The target was the cold shock-like protein CspA from Nitrosomonadales, a member of a family of small proteins that bind single-stranded nucleic acids. The site was a stretch of β-sheet rich in exposed aromatic rings, bordered by polar loops and a short helix.

Target sequence: MTTGTVKWFNDSKGFGFITPDNGSEDLFAHFSAINMNGFKTLTEGQKVTFEVIQGPKGKQASNIRSA

The starting binder, an antibody Fv: VH: QVQLVQSGAEVKKPGSSVKVSCKASGGTLDFTVVGWVRQAPGQGLEWVGSVYPNQGTTNYARKFQGRVTITADKSSNIAYMELTSLRFEDTAVYYCARDDIELIIRRKRKDLDVLVVWGQGTTVTVSS VL: QSALTQPPSASGSPGQSVTISCTGTYNDFGDDGSVSWYQQHAGKVPKLMIFEVNERLSGVPDRFSGSKSGNTASLTVSGLQAEDEADYYCSSFNEKLKKFVFGGGTKLTVL

Backbone model:
Amino acid sequence: MTTGTVKWFNDSKGFGFITPDNGSEDLFAHFSAINMNGFKTLTEGQKVTFEVIQGPKGKQASNIRSA
Amino acid sequence: QVQLVQSGAEVKKPGSSVKVSCKASGGTLDFTVVGWVRQAPGQGLEWVGSVYPNQGTTNYARKFQGRVTITADKSSNIAYMELTSLRFEDTAVYYCARDDIELIIRRKRKDLDVLVVWGQGTTVTVSS
Amino acid sequence: QSALTQPPSASGSPGQSVTISCTGTYNDFGDDGSVSWYQQHAGKVPKLMIFEVNERLSGVPDRFSGSKSGNTASLTVSGLQAEDEADYYCSSFNEKLKKFVFGGGTKLTVL
């Protein structure tokens, strides 16, 4: 489980990027990987927890939750 | 590389409806806007409306409000544009077009859309 | 009905430069200017050339350049070639309304 900050997210398109706190590269974040109740969206600057997985376009965030 | 393949030409009578399909291949329809642009014979490009397949939200040009319905089916990767109460002036080539994920990532403004990938166009002829 | 104004035609000889203007309102371009330029050869589908005012799409020759000053965007085609003869459209996107608008188009003739 890793922590980070939402770099940007476009809710109309359903994706964005997360900057991990550990200094590793920014991670792709799809709206389907958001594990929260209600609308699946993220906001720039939001603190999150997540897991790193291999996706079709490289490493991405999964199981994304508000920190 | 995502490609957009549209349904075939249609000949319609005034007052009827047409529904044009736009299938994404080589990728998903999700993640970006899908727009519809038409071009009447000898005329310029005119935006009709758009859908964001992720949320199903739509935006229409005022001229078409009330006559157009744009939808997307993420499971089949097909977007649709239906235009009702057809008139002779609706005769045009109708293009679907979408943004591109790699360009969205590289843009300075992620909230600004661009129609990057275009379908081949569908000719709709309204004739009595 | 276009909200962006383009000259209906432009022309130049091979090797010359031609500039096509695209004038909108502040609401069309905003401070950042989300201007795109499309090329359409006769009987072909439109092809995106330039986005974000001055960014060339991959594969577009560097003789195509874009700029913007105030509410006027410009497409400059330098080193004009016969293959550049086409219709050119500008467009903008309004992020609040999520609407596109196109210019009326400019027919570029290579003499």

Residues are numbered sequentially along each chain, not by an antibody scheme. A script chose the mutations and made each candidate from the working design, the best one so far. Every structure and outcome here was predicted, and none rests on a binding measurement.

## Candidate 1: light-chain Lys98→Arg

Light-chain Lys98, in CDR-L3, had no contacts to assign, because the starting design could not be placed reliably on the target. With arginine there, the candidate ranked lower and was dropped. Its placement was also uncertain, leaving no structural explanation.

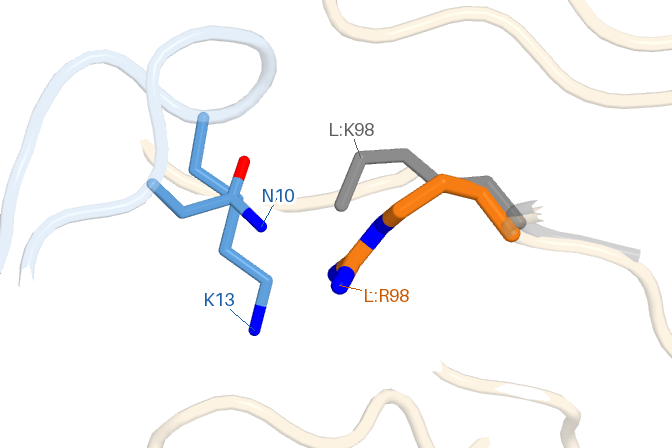
Light-chain Lys98→Arg with the old binder laid onto the new pose, showing the old side chain in gray, the new one in orange, and target Asn10 and Lys13 in blue. In every panel, a dashed line is a polar contact in that particular model; only those that persist from model to model count as bonds in the text.

## Candidate 2: heavy-chain Gln55→Phe and Ile104→Gln

Heavy-chain Gln55 sat in CDR-H2 and Ile104 in CDR-H3, both without known partners. The pair of mutations came out far ahead in the prediction, and this became the working design.

Phe55 lay against target Asp11, Ser12, Gly14 and Phe31, while Gln104 hydrogen-bonded to target Lys13 and rested on Phe15. A broad ring covering the loop and an amide beside the lysine plausibly helped settle the binder, though neither mutation was tested alone.

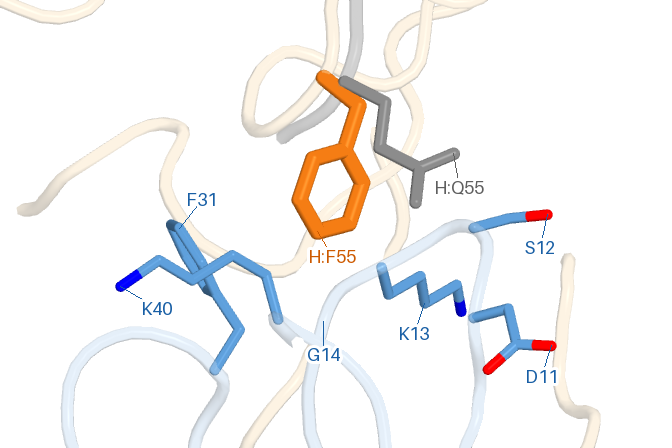
Heavy-chain Gln55→Phe with target Asp11, Ser12, Lys13, Gly14, Phe31 and Lys40.

## Candidate 3: heavy-chain Asp99→Phe

Heavy-chain Asp99, in CDR-H3, formed a salt bridge with target Lys13. Predicted affinity decreased sharply with phenylalanine in its place. The ring only grazed the lysine, and heavy-chain Phe31 lost its packing against target Gly14 and Phe31. Removing a charge partner from Lys13 was probably the main cost.

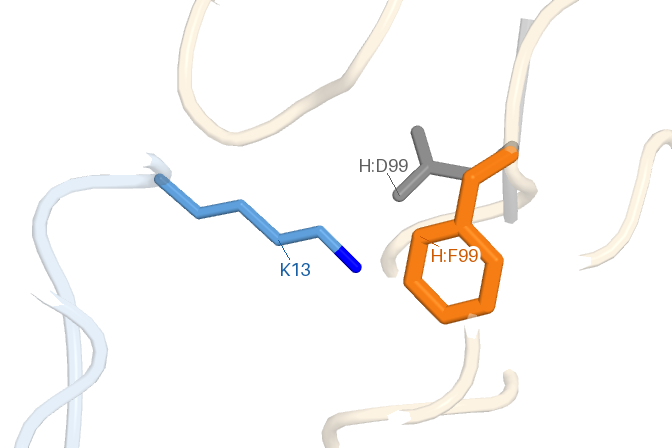
Heavy-chain Asp99→Phe with target Lys13.

## Candidate 4: heavy-chain Arg109→Lys

In CDR-H3, heavy-chain Arg109 just brushed target Trp8. The swap to lysine was predicted to be harmless, but was not kept. Lysine preserved both the charge and the faint contact, so the interface had little reason to respond.

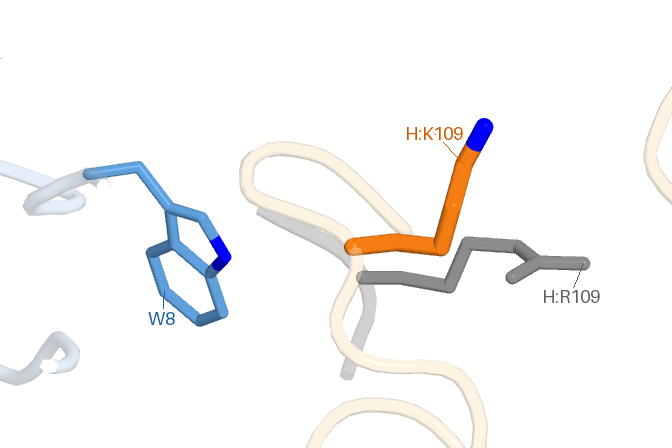
Heavy-chain Arg109→Lys with target Trp8.

## Candidate 5: heavy-chain Lys108→Arg and Leu112→Phe

In the same loop, heavy-chain Lys108 scarcely reached target Trp8, and Leu112 made a backbone hydrogen bond to target Lys13. Mutating both left the ranking about level and the working design unchanged.

Arg108 gained a backbone hydrogen bond to target Trp8 and packing on Phe17, and Phe112 kept the bond to Lys13. Heavy-chain Asp113, however, lost its salt bridge to that lysine, so gains and losses may have cancelled.

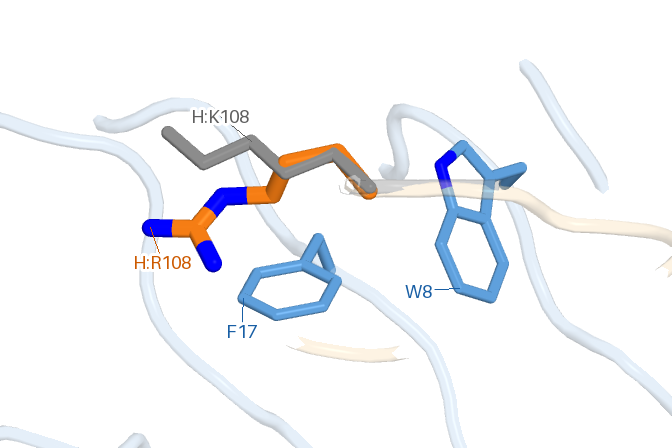
Heavy-chain Lys108→Arg with target Trp8 and Phe17.

## Candidate 6: heavy-chain Lys108→Gly

This mutation removed the side chain of heavy-chain Lys108, which lay at the fringe of target Trp8. Predicted affinity hardly moved, and lysine stayed. Glycine's contact was similarly slight, while heavy-chain Phe31 picked up target Phe28 and heavy-chain Lys110 picked up target Phe9. The lysine side chain apparently contributed little.

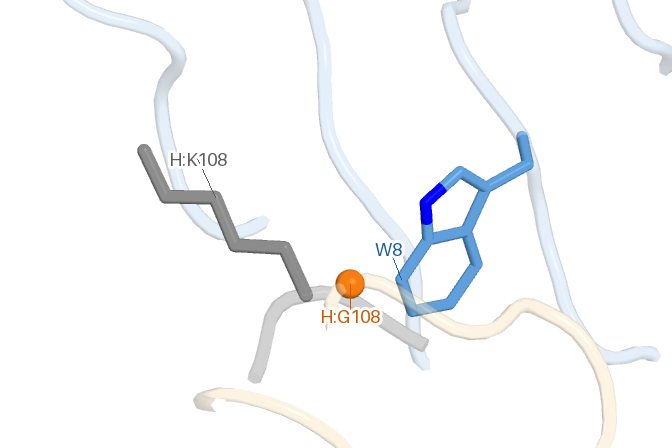
Heavy-chain Lys108→Gly with target Trp8.

## Candidate 7: heavy-chain Ile101→Gly and Glu102→Asp

Within CDR-H3, heavy-chain Ile101 rested on target Phe15, and Glu102 formed a salt bridge with target Lys57. The candidate carrying both mutations came out far behind in the prediction.

Asp102 kept the salt bridge, but Gly101 made no lasting contact. Heavy-chain Phe31 and Asn54 lost packing, while Ile105 and Lys108 gained some. Losing a hydrophobic side chain and loosening the loop with glycine is a likely explanation, although the shorter acid may share the blame.

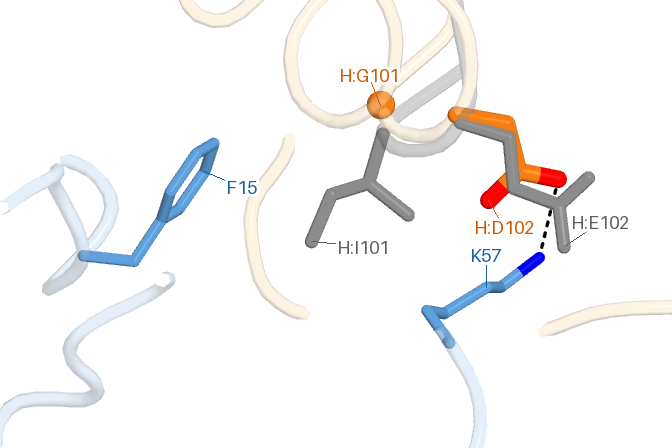
Heavy-chain Ile101→Gly and Glu102→Asp with target Phe15 and Lys57.

## Candidate 8: heavy-chain Phe55→Leu and Ile105→Leu

Heavy-chain Phe55 covered target Asp11, Ser12, Gly14 and Phe31, while Ile105, in CDR-H3, sat on target Phe17 and Phe28. Leucine at both positions was predicted to diminish binding.

Leu105 kept its partners and added target Phe15, but Leu55 merely skimmed Asp11 and Ser12. Heavy-chain Phe31 also lost target Gly14 and Phe31. The contacts point to the missing ring as the likelier cause.

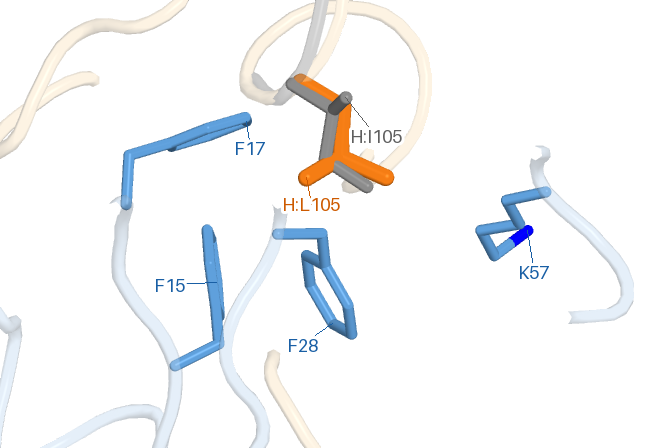
Heavy-chain Ile105→Leu with target Phe15, Phe17, Phe28 and Lys57.

## Candidate 9: heavy-chain Phe55→Lys

Here heavy-chain Phe55, which spanned the target's Asp11 loop and Phe31, was mutated alone. The candidate ranked lower. Lys55 packed against target Asp11 and formed a salt bridge with it, but gave up the ring's other packing, and heavy-chain Asn54 lost its hydrogen bond to the target Lys13 backbone. A new charge pair apparently could not replace the ring's coverage.

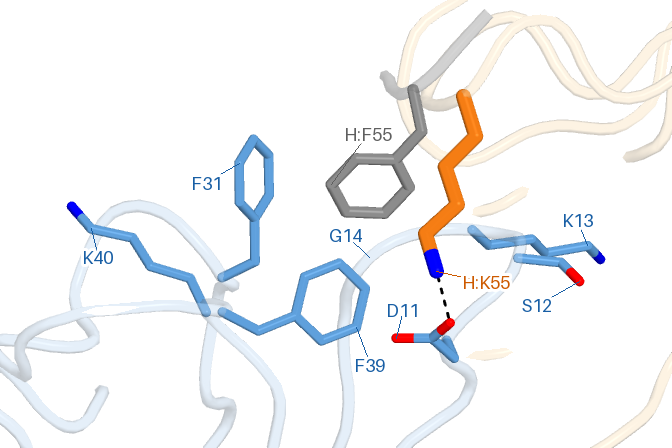
Heavy-chain Phe55→Lys with target residues including Asp11, Ser12, Lys13, Gly14 and Phe31.

## Candidate 10: heavy-chain Lys108→Arg

Heavy-chain Lys108, in marginal contact with target Trp8, became arginine with no accompanying mutation. The prediction was essentially a tie, so the working design stood. Arginine also only grazed Trp8, suggesting that its extra contacts in candidate 5 were not a dependable feature of this side chain.

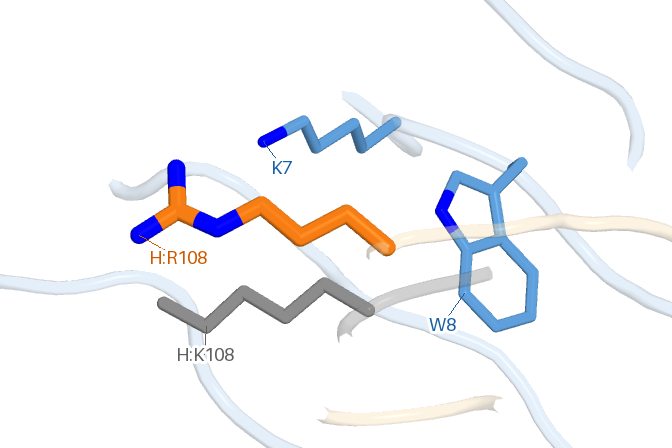
Heavy-chain Lys108→Arg with target Lys7 and Trp8.

## Candidate 11: heavy-chain Phe55→Met and Arg109→Ile

Heavy-chain Phe55 lay across the target's Asp11 loop and Phe31, whereas Arg109 hardly met target Trp8. Together, the mutations were predicted to be harmful.

Met55 packed only against target Ser12, Ile109 remained peripheral, and heavy-chain Phe31 again lost target Gly14 and Phe31. Methionine is hydrophobic but lacks a broad, flat face, which probably mattered here.

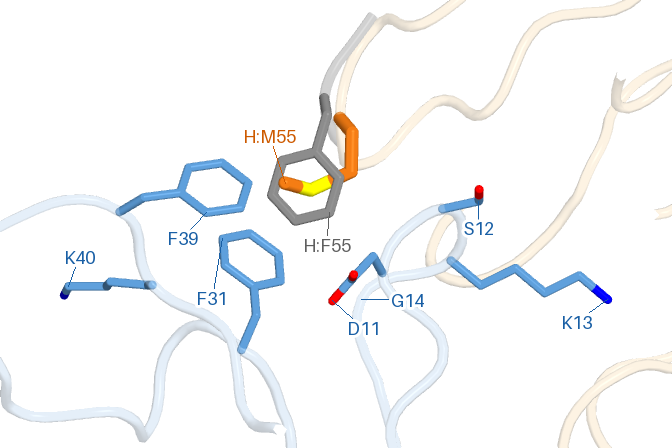
Heavy-chain Phe55→Met with target residues including Asp11, Ser12, Gly14 and Phe31.

## Candidate 12: heavy-chain Lys108→Gln

Heavy-chain Lys108, still only brushing target Trp8, was exchanged for a neutral amide. Predicted affinity increased, and the mutation joined the working design.

Gln108 hydrogen-bonded to target Lys7 and Trp8 and packed against Trp8 and Phe17. Heavy-chain Phe31, Ile105 and Lys110 also gained packing on target Phe28, Phe15 and Phe9, respectively. Since glycine had removed the positive charge without benefit, the glutamine's own hydrogen bonds and fit are the likelier explanation.

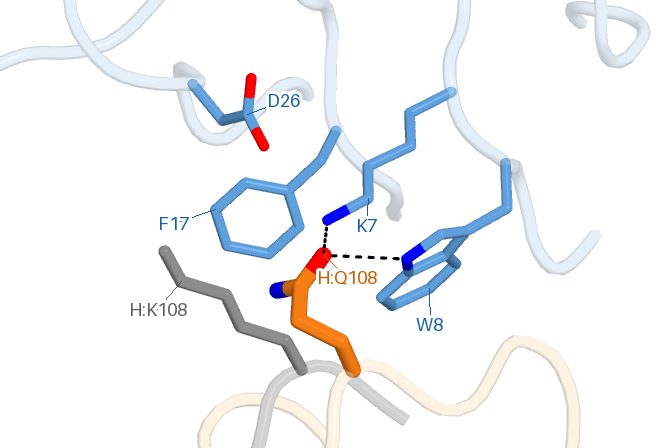
Heavy-chain Lys108→Gln with target Lys7, Trp8, Phe17 and Asp26.

## Candidate 13: heavy-chain Val33→Arg and Asp111→Glu

Heavy-chain Val33, in CDR-H1, lightly touched target Lys13, and Asp111, in CDR-H3, hydrogen-bonded to target Asn10. The double mutant ranked alongside the working design and was not adopted. Arg33 stayed at the margin of Lys13, and Glu111 lost the hydrogen bond, which suggests that bond was dispensable.

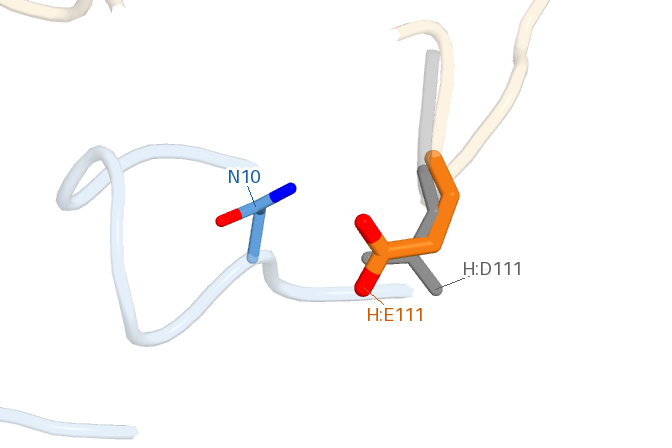
Heavy-chain Asp111→Glu with target Asn10.

## Candidate 14: heavy-chain Ile105→Val and Asp113→Ser

Heavy-chain Ile105 now contacted target Phe15, Phe17 and Phe28, and Asp113, also in CDR-H3, formed a salt bridge with target Lys13. Shrinking both was predicted to be harmless, though neither mutation was carried forward.

Val105 retained only Phe17, and Ser113 hydrogen-bonded to Lys13. Meanwhile, heavy-chain Asp111 left target Asn10 to form its own salt bridge with Lys13, perhaps standing in for the missing acid.

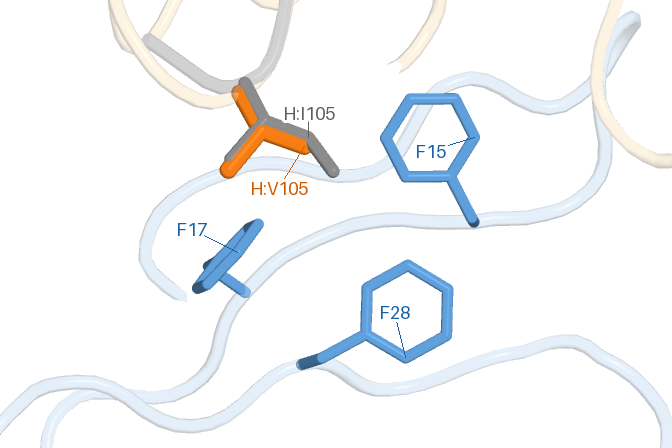
Heavy-chain Ile105→Val with target Phe15, Phe17 and Phe28.

## Candidate 15: heavy-chain Leu112→Pro

Heavy-chain Leu112 held target Lys13 through a backbone hydrogen bond. With proline there, the candidate ranked far lower. Pro112 had no stable contact, and neighbouring interactions rearranged, with heavy-chain Asn54 losing target Phe31 and heavy-chain Ile105 losing target Phe15. Phenylalanine had preserved the bond, so proline's constrained backbone probably distorted the loop.

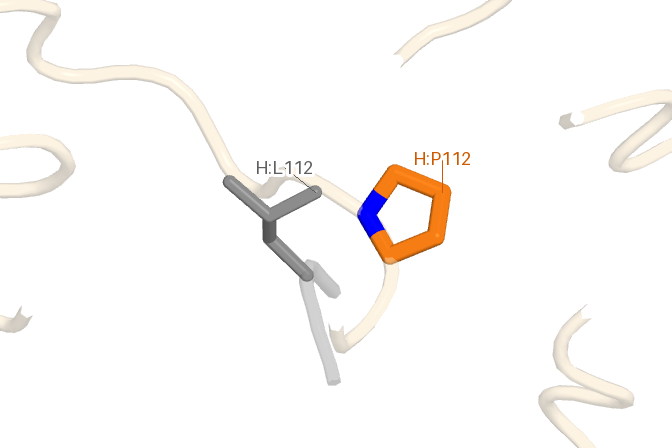
Heavy-chain Leu112→Pro, with no target residue near enough to be drawn.

## Candidate 16: heavy-chain Arg109→Asn

Heavy-chain Arg109 still made only glancing contact with target Trp8. Asparagine left predicted affinity about the same and was not retained. Its contact was equally faint, and although heavy-chain Ile105 lost target Phe15 and heavy-chain Asp111 lost its bond to target Asn10, neither seemed essential.

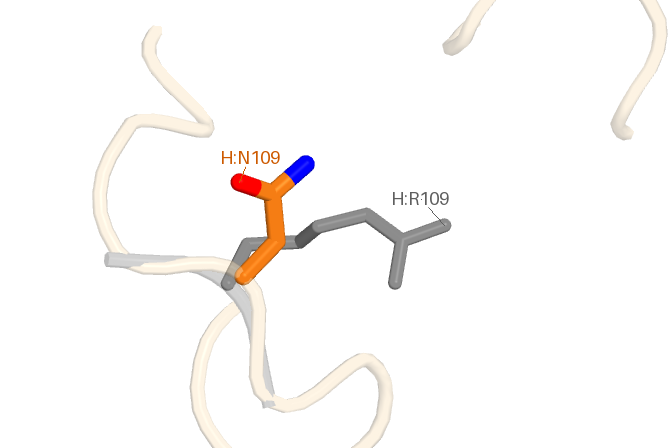
Heavy-chain Arg109→Asn, with no target residue within drawing range.

## Candidate 17: heavy-chain Phe31→Asn and Ile101→Met

Heavy-chain Phe31, in CDR-H1, packed against target Gly14, Phe15, Phe28, His30 and Phe31, while heavy-chain Ile101 rested on target Phe15. The mutations together were predicted to boost binding, and both were kept.

Asn31 gave up much of the ring's packing, but stayed on target Phe15 and hydrogen-bonded to His30. Met101 reached target Phe28 as well as Phe15. A polar partner for the histidine and a longer, flexible side chain over the rings may each have helped, but their effects could not be separated.

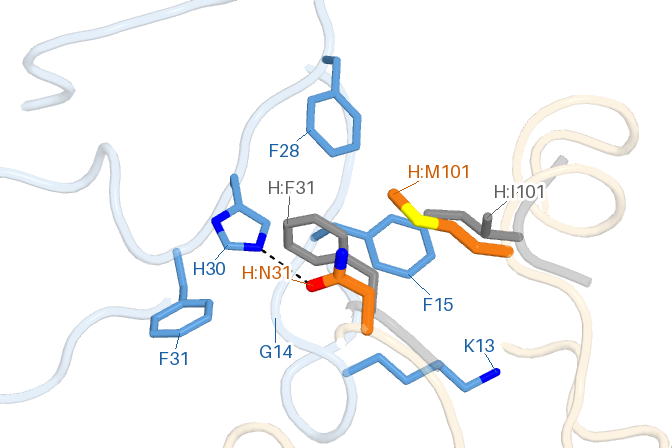
Heavy-chain Phe31→Asn and Ile101→Met with target residues including Phe15, Phe28, His30 and Phe31.

## What the predictions favor

Candidate 17 was the best design overall, ranking far higher than the start, with a confidently predicted interface. It carried heavy-chain Phe31→Asn, Gln55→Phe, Ile101→Met, Ile104→Gln and Lys108→Gln.

Its sequence: VH: QVQLVQSGAEVKKPGSSVKVSCKASGGTLDNTVVGWVRQAPGQGLEWVGSVYPNFGTTNYARKFQGRVTITADKSSNIAYMELTSLRFEDTAVYYCARDDMELQIRRQRKDLDVLVVWGQGTTVTVSS VL: QSALTQPPSASGSPGQSVTISCTGTYNDFGDDGSVSWYQQHAGKVPKLMIFEVNERLSGVPDRFSGSKSGNTASLTVSGLQAEDEADYYCSSFNEKLKKFVFGGGTKLTVL

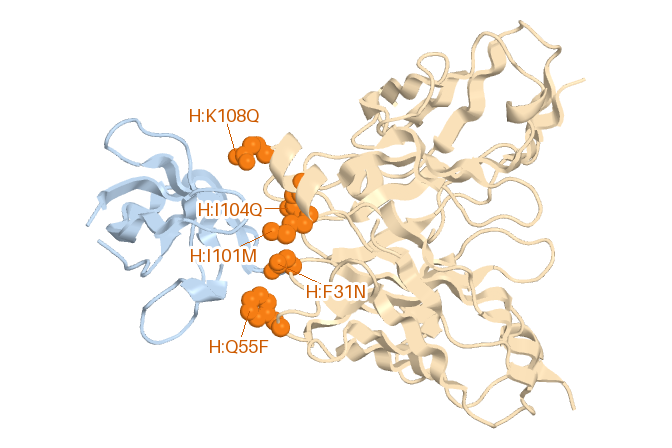
The whole final complex, with the target in pale blue, the binder in pale orange and side chains that differ from the start as orange spheres.

The heavy chain carried the modelled interface, and the predictions favor surrounding target Lys13 with polar partners. Heavy-chain Asp99 and Asp113 supplied salt bridges, Gln104 and the Leu112 backbone supplied hydrogen bonds, Asn54 bonded to the lysine's backbone, and Tyr52 packed alongside. Of the two acids, Asp113 looked replaceable, at least with another nearby. Heavy-chain Glu102 paired separately with target Lys57.

Over target Phe15, Phe17 and Phe28, the predictions favor hydrophobic side chains at heavy-chain 101 and 105, with some latitude in size at 105. Between the target's Ser12 loop and Phe31, they favor an aromatic ring at heavy-chain 55. At the edges they favor amides: heavy-chain Gln108 beside target Lys7 and Trp8, and heavy-chain Asn31, in combination with Met101, beside target His30. Heavy-chain 109 appeared to ask for little.

The heavy-chain changes to avoid, by these predictions, are a bulky ring in place of the acid at 99, proline at 112, non-aromatic replacements at 55 and, probably, glycine at 101.